Side-chain changes in a nanobody against a bacterial short chain dehydrogenase

An arginine on a helix of the target, a bacterial short chain dehydrogenase, meets the nanobody in two ways: it hydrogen-bonds to the CDR3 backbone, and tyrosines from CDR2 and CDR3 rest against it. The structures and binding effects described here, however plausible, are computed predictions and not measurements.

Target sequence: MTVSSGLAFVPLRVSPTYNATKAAIHMLSESLRLQLDGTSVELVELVPPAVRTDLMPGQRDSEFAMPLDDFVTEVVELIDSQPDATEIRVERVEFLRHAEFRGDYADVVATLNRLDPH

Starting nanobody: QVQLVESGGGLVQAGGSLRLSCAASGLTSNIDALAWFRRAPGKEREFVAAIYASGSYSYYADSVKGRFTISRDHAKNTVSLQMNSLRPEDTAVYYCAALRPNYYYNYRNEKSYDYWGQGTRVTVSA

Modelled complex:
Amino acid sequence: MTVSSGLAFVPLRVSPTYNATKAAIHMLSESLRLQLDGTSVELVELVPPAVRTDLMPGQRDSEFAMPLDDFVTEVVELIDSQPDATEIRVERVEFLRHAEFRGDYADVVATLNRLDPH
Amino acid sequence: QVQLVESGGGLVQAGGSLRLSCAASGLTSNIDALAWFRRAPGKEREFVAAIYASGSYSYYADSVKGRFTISRDHAKNTVSLQMNSLRPEDTAVYYCAALRPNYYYNYRNEKSYDYWGQGTRVTVSA
């Protein structure tokens, strides 16, 4: 299992290194999954929403991150209900994970970085 | 513009049941979760329950788990709180709230919520 982030897909201005690192983990996960195709080994990528990190200190990281117990509970239910999934995504991260596919990427970037799109 | 209007509050005896409803208007695809909060007399507002706007998953405060059920009716644009086995300590003004998607939010933290209703009073007598 690899661990990326919603920030692999949509940049946060204050954390460019974290965005780049998580984007690299995402691409690595996809590349390794292709190499493992036809083997008994399956690669599953966990894509978390906002989690507490020492690299982004402040009230938002401690006060506004998803509670760990709630995250774990939802992840366990996803593993049970979607045993063949290549990515595990709690619903709140879909806003970030599929912004490009929805076509609202620019609006999502503006929202995350407190850039008023108006 | 998003507007939230609560209804269904009232007086009920301990052990009884009550169903709160929140009529939501102006909801768009940019709402991620809806919730119920409550404020008891002389206390701070506290989290009760939350549900994803899709209806796919729900979270509860420990104090109401197993007694309260939050649900979403997309056809009626409502969110409901079924309250069973009511206790006097459940006496409060109950507020409906909605939050927009973001990287930083905690559905248990009232500061994450962008839209609030006016509240409906629930009184549970001994």

Numbering runs sequentially along each chain and follows no antibody scheme. The arginine is target Arg92. The site also offers acidic side chains (Glu63, Asp70, Glu74, Glu77, Glu91) and a nonpolar patch (Leu7, Leu12, Pro49, Ala50, Leu96). Every change is in the binder, and each mutant is compared with the parent, the best design so far.

The first mutant combines p.Asp32Tyr in CDR1 with p.Tyr57Arg in CDR2. Asp32 only grazes target Arg92, while Tyr57 lies against target Glu74 and Glu77. With these changes, predicted affinity increases greatly. Tyr32 hydrogen-bonds to the backbone of target Arg92 and packs against that residue and Phe95, and Arg57 forms salt bridges with both glutamates. Elsewhere, binder Arg100 pairs with target Asp116, and binder Tyr52 loses hold of target Glu74. Added aromatic contact and matched charges could both help, but their shares cannot be separated. This mutant becomes the parent.

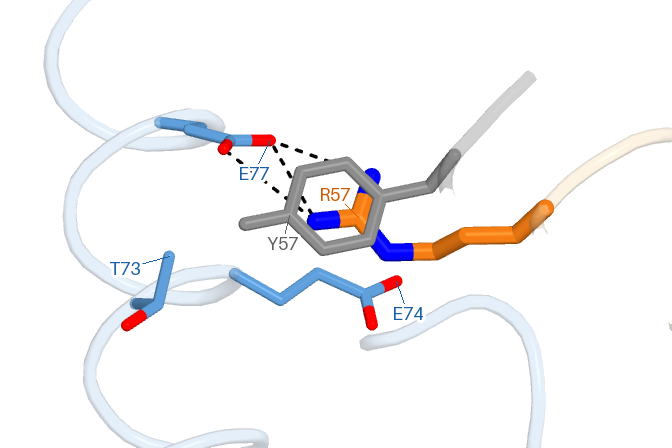
The p.Tyr57Arg change, old side chain gray and new one orange, with target Thr73, Glu74 and Glu77 in blue. Only one of the repeated predictions is pictured each time, with dashes for its possible hydrogen bonds; the discussion ignores those that don't recur across predictions.

Next come p.Tyr103Arg and p.Tyr104Arg in CDR3. Tyr103 spans the target's nonpolar patch and hydrogen-bonds to the Ala50 backbone, while Tyr104 touches target Leu12 and Ala50. The computed verdict on the pair is sharply reduced binding. The mutant cannot be placed reliably, so its contacts are unknown. Charged side chains probably make poor replacements for rings on a nonpolar surface. The parent stays.

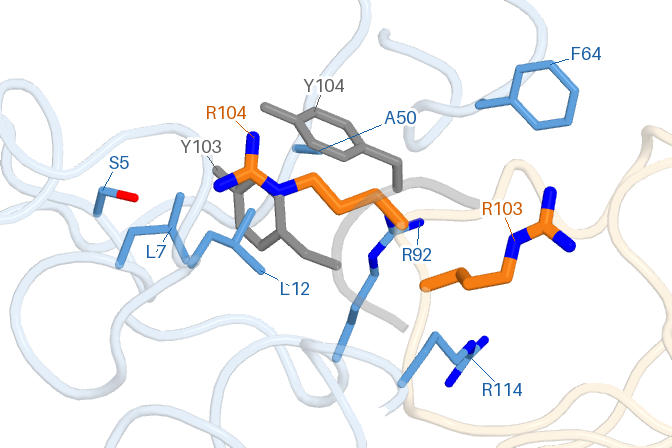
The p.Tyr103Arg and p.Tyr104Arg changes laid onto the parent's pose, near target Leu7, Leu12, Ala50 and Arg92.

Another mutant joins p.Arg57Tyr to p.Tyr103Phe. Arg57 pairs with target Glu74 and Glu77, and the Tyr103 hydroxyl bonds to the target backbone at Ala50. With both changes in place, the binder is predicted to bind far worse, and neither is kept. No dependable complex emerges. Phenylalanine preserves the ring without the hydroxyl, but the charge lost at position 57 could explain the drop by itself.

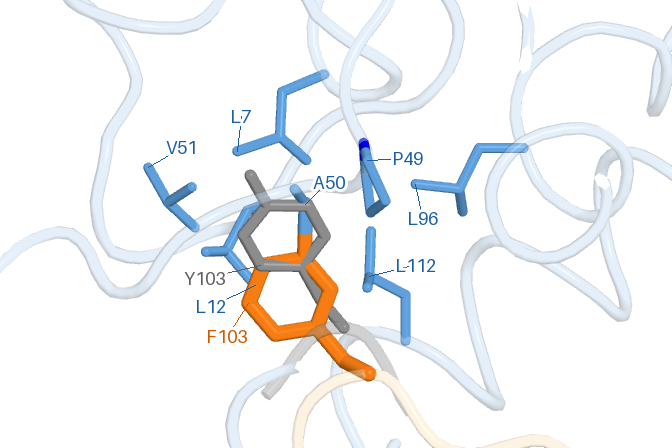
The p.Tyr103Phe change among target Leu7, Leu12, Pro49, Ala50 and Leu96.

The changes p.Tyr32Phe and p.Asn106Ser are made together. Tyr32 contacts target Arg92 and Phe95, and Asn106 in CDR3 rests on target Phe64 and Pro67. For this mutant, modelled binding deteriorates severely. Its position on the target is uncertain. Phenylalanine cannot make the hydrogen bond to the Arg92 backbone, and serine offers less surface than asparagine, so either may be responsible. The parent is retained.

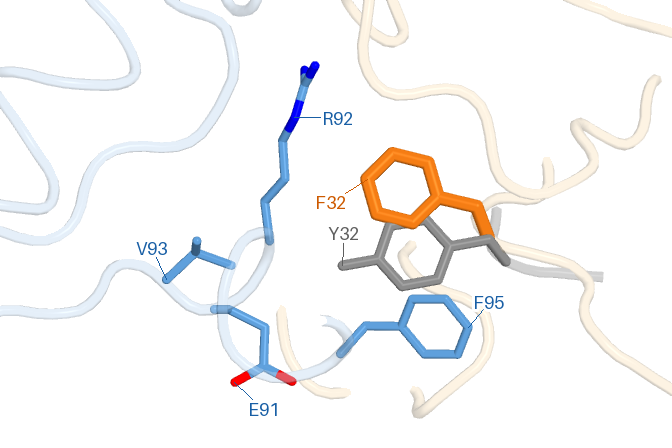
The p.Tyr32Phe change overlaid on the parent's pose, beside target Glu91, Arg92 and Phe95.

The single change p.Ser54Phe alters a CDR2 serine that, in the parent, just brushes target Glu91. On this prediction, it would make binding much weaker, and it is dropped. There is no trustworthy pose to inspect. A bulky nonpolar ring may crowd the glutamate or disturb the loop, so a lightly engaged position need not be a free one.

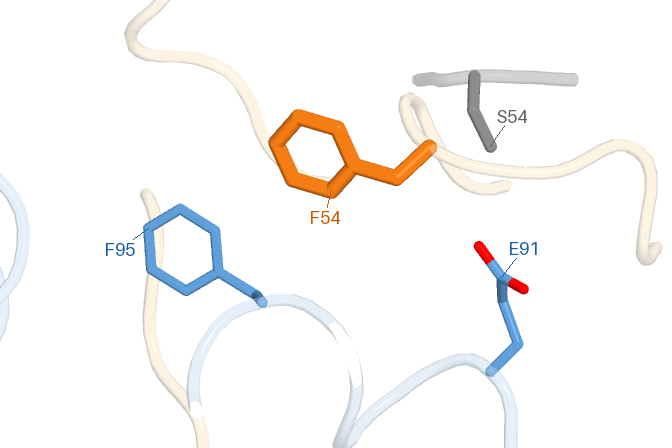
The p.Ser54Phe change set on the parent's pose, with target Glu91 and Phe95.

The following mutant carries p.Tyr52His and p.Asn106Leu. Tyr52 in CDR2 leans on target Glu91 and Arg92, and Asn106 on target Phe64 and Pro67. In the model, the pair appears to impair binding heavily. The new contacts are unresolved. Histidine's smaller ring may cover less of the helix, and leucine, though suited to nonpolar neighbours, may have the wrong shape. Neither is carried forward.

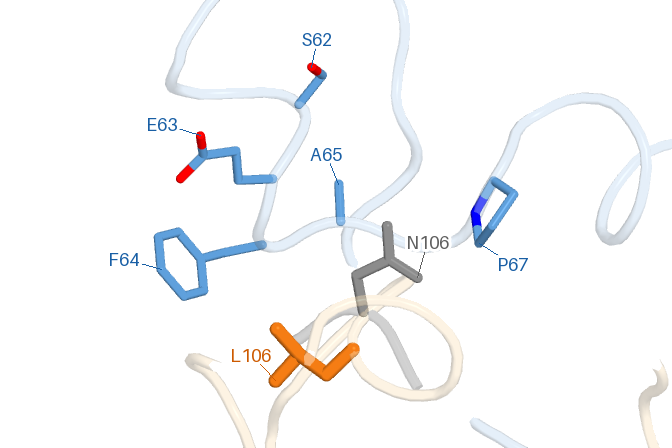
The p.Asn106Leu change laid onto the parent's pose, near target Glu63, Phe64 and Pro67.

Next, p.Tyr59Asn accompanies p.Tyr103Glu. Tyr59 in CDR2 touches target Asp70 and hydrogen-bonds to Glu74, while Tyr103 covers the nonpolar patch. In the event of both changes, affinity is expected to fall steeply, so the parent stands. The model settles on no clear arrangement. Asparagine may be too short to reach Glu74, and burying a carboxylate among leucines is likely to be costly.

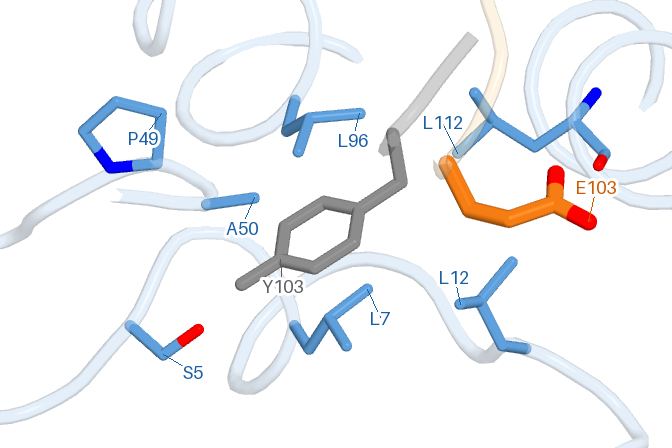
The p.Tyr103Glu change overlaid on the parent's pose, among target Leu7, Leu12, Ala50 and Leu96.

The change p.Tyr103Val, made alone, replaces the ring that reaches target Leu7, Leu12, Pro49, Ala50 and Leu96. The predicted verdict is greatly reduced binding, and tyrosine stays. Valine's contacts cannot be assigned with confidence. Being nonpolar seems insufficient here: a short branched side chain probably cannot span the patch, and it has no hydroxyl for the target backbone.

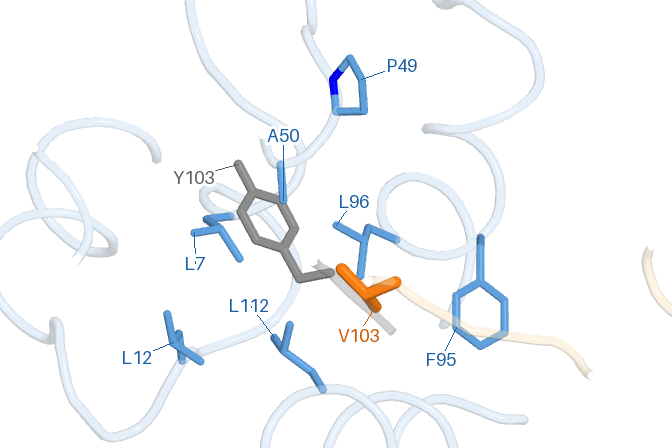
The p.Tyr103Val change with target Leu7, Leu12, Pro49, Ala50 and Leu96.

Another pairing is p.Arg57Tyr with p.Lys111Asp. Arg57 bridges to target Glu74 and Glu77, and Lys111 in CDR3 lies along target Phe64. With these in place, the modelled binder plausibly holds the target far less well. It has no well-defined bound position. Both changes make the binder less positive against an acidic site, and the aspartate may be repelled by target Glu63, the lysine's salt-bridge partner in the starting design. Both are set aside.

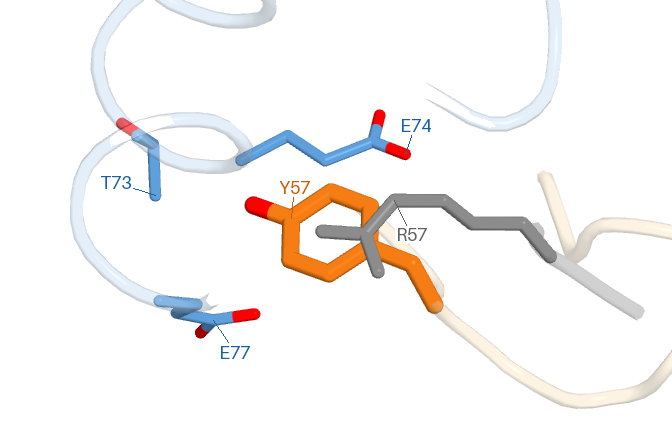
The p.Arg57Tyr change beside target Thr73, Glu74 and Glu77.

The changes p.Ser54Asn and p.Arg100Lys come together. Ser54 has marginal contact with target Glu91, while Arg100 in CDR3 pairs with target Asp116 and sits near the like-charged Arg114. For this mutant, predicted binding deteriorates sharply, leaving the parent in place. No reliable geometry is available, and the parent's contacts do not readily explain so large an effect from such mild substitutions.

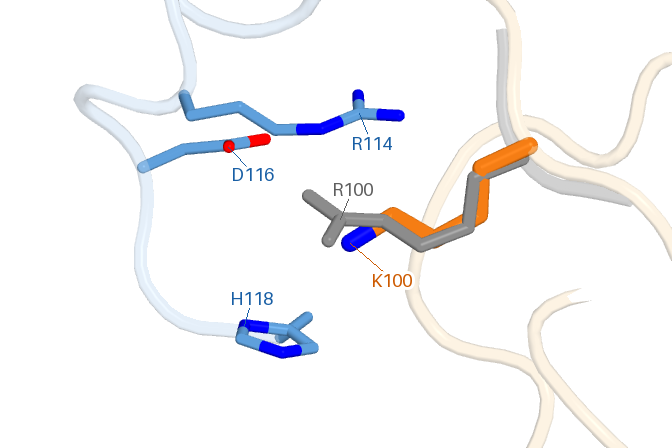
The p.Arg100Lys change set on the parent's pose, with target Arg114, Asp116 and His118.

The lone change p.Arg57Ser replaces the side chain that reaches target Glu74 and Glu77. On this prediction, binding would be far weaker, so arginine is kept. Although the mutant's placement is doubtful, the comparison isolates position 57. A short neutral side chain cannot form salt bridges, and their loss would also fit both mutants that restore tyrosine there.

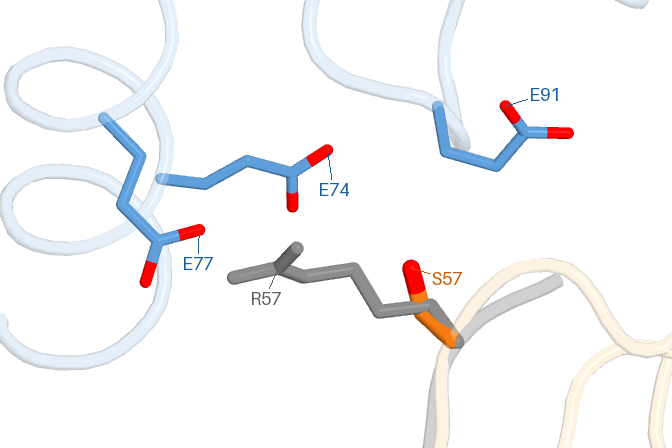
The p.Arg57Ser change laid onto the parent's pose, with target Glu74, Glu77 and Glu91.

The next mutant has p.Ser56Gln and p.Tyr115Trp. Ser56 in CDR2 hydrogen-bonds to target Glu91, and Tyr115 in CDR3 makes no lasting contact with the target. Together they appear to leave predicted binding about the same. Gln56 only skims Glu91, which binder Arg57 now touches, and Trp115 remains unengaged. Binder Arg100 loses its bridge to target Asp116, and binder Pro101 its contacts with target Thr111 and Arg114. These interactions and the serine's hydrogen bond may be dispensable, or their loss may be offset. The parent is unchanged.

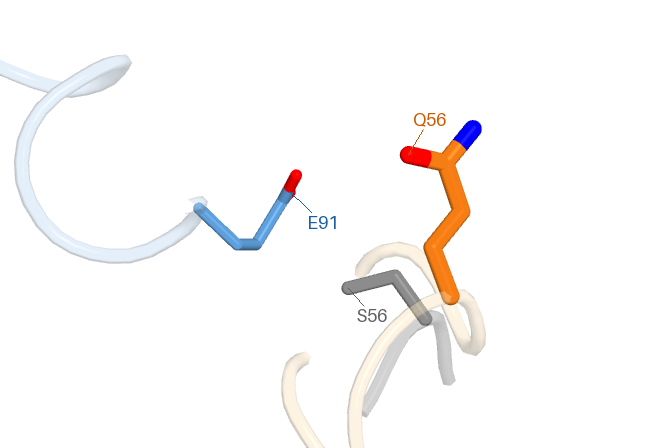
The p.Ser56Gln change next to target Glu91.

The change p.Ala33Leu enlarges a CDR1 residue that has no consistent contact with the target. With leucine there, affinity is predicted to increase. Leu33 makes no steady contact either. Binder Arg57 gains packing against target Glu91, while binder Tyr32 loses its packing on target Arg92 and binder Arg100 its bridge to target Asp116. These contacts do not explain the gain, though leucine might support the loops from within the nanobody. This mutant becomes the parent.

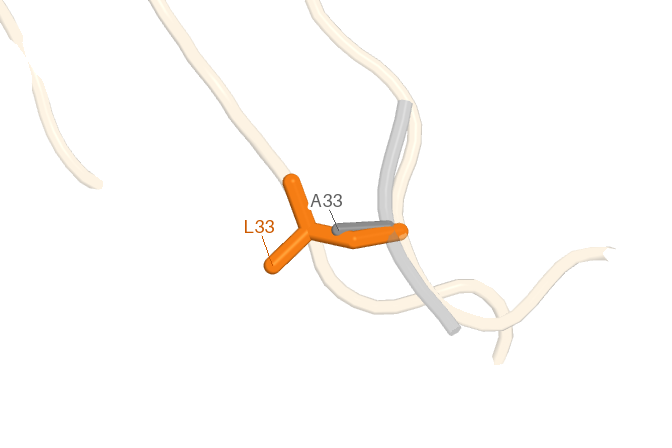
The p.Ala33Leu change, with no target residue near enough to be drawn.

On this parent, p.Tyr104Thr replaces the ring resting against target Leu12 and Ala50. The computed verdict is much poorer binding, and the change is discarded. No convincing complex forms in the model. Threonine probably falls short of the surface that tyrosine covers.

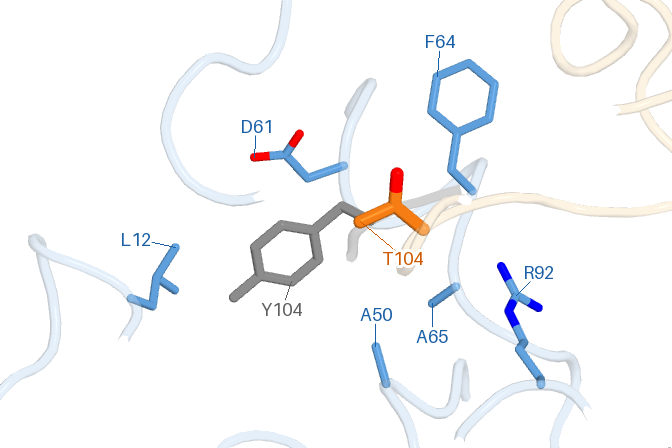
The p.Tyr104Thr change near target Leu12, Ala50, Phe64 and Arg92.

The change p.Tyr104Met puts a long, flexible side chain in place of the same ring on target Leu12 and Ala50. With methionine in place, the binder is expected to bind far worse, and the parent stays. Its contacts remain uncertain. Taken with threonine, this suggests that the position needs tyrosine's broad, rigid ring or its hydroxyl, whether to meet the target or to shape CDR3.

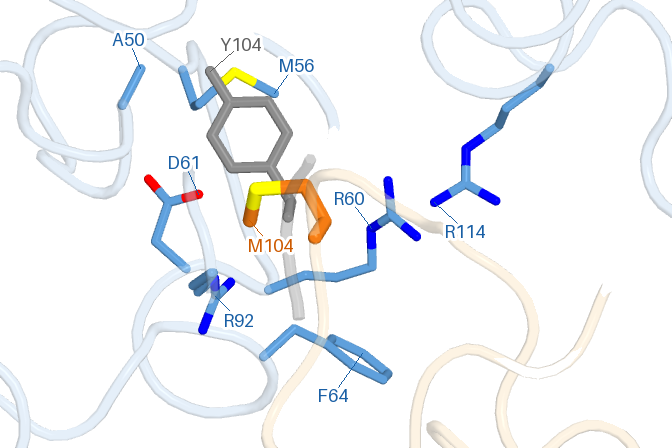
The p.Tyr104Met change near target Ala50, Asp61, Phe64 and Arg92.

The best design overall carries p.Asp32Tyr, p.Ala33Leu and p.Tyr57Arg. It is predicted to bind far better than the start, with a confidently modelled interface.

Final nanobody: QVQLVESGGGLVQAGGSLRLSCAASGLTSNIYLLAWFRRAPGKEREFVAAIYASGSRSYYADSVKGRFTISRDHAKNTVSLQMNSLRPEDTAVYYCAALRPNYYYNYRNEKSYDYWGQGTRVTVSA

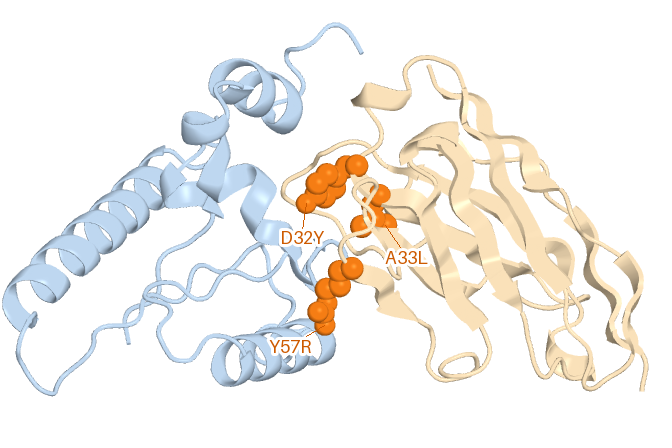
The whole final complex, target pale blue and binder pale orange, with the side chains that differ from the start as orange spheres.

The predictions favor a binder that meets the target's acids with positive charge and its nonpolar patch with aromatic rings. The firmest evidence, from single changes, supports binder Arg57 against target Glu74 and Glu77, binder Tyr103 and Tyr104 around target Leu12 and Ala50, and leucine at binder position 33, outside the direct contacts. Binder Tyr32 looks well suited to target Arg92 and Phe95, though it is never tested alone.

The modelled interface also rests on binder Tyr52 against target Glu91 and Arg92, binder Tyr59 bonding to target Glu74, and the backbone of binder Tyr105 bonding to target Phe64, Ala65 and Arg92. Binder Tyr107 and Arg108 engage target Asp70, and binder Lys111 pairs with target Glu63.

The predictions argue against removing the charge at binder position 57, putting nonaromatic side chains at 103 or 104, or adding a bulky ring at 54. They show some latitude at 56 and 115, and no need for the salt bridge to target Asp116.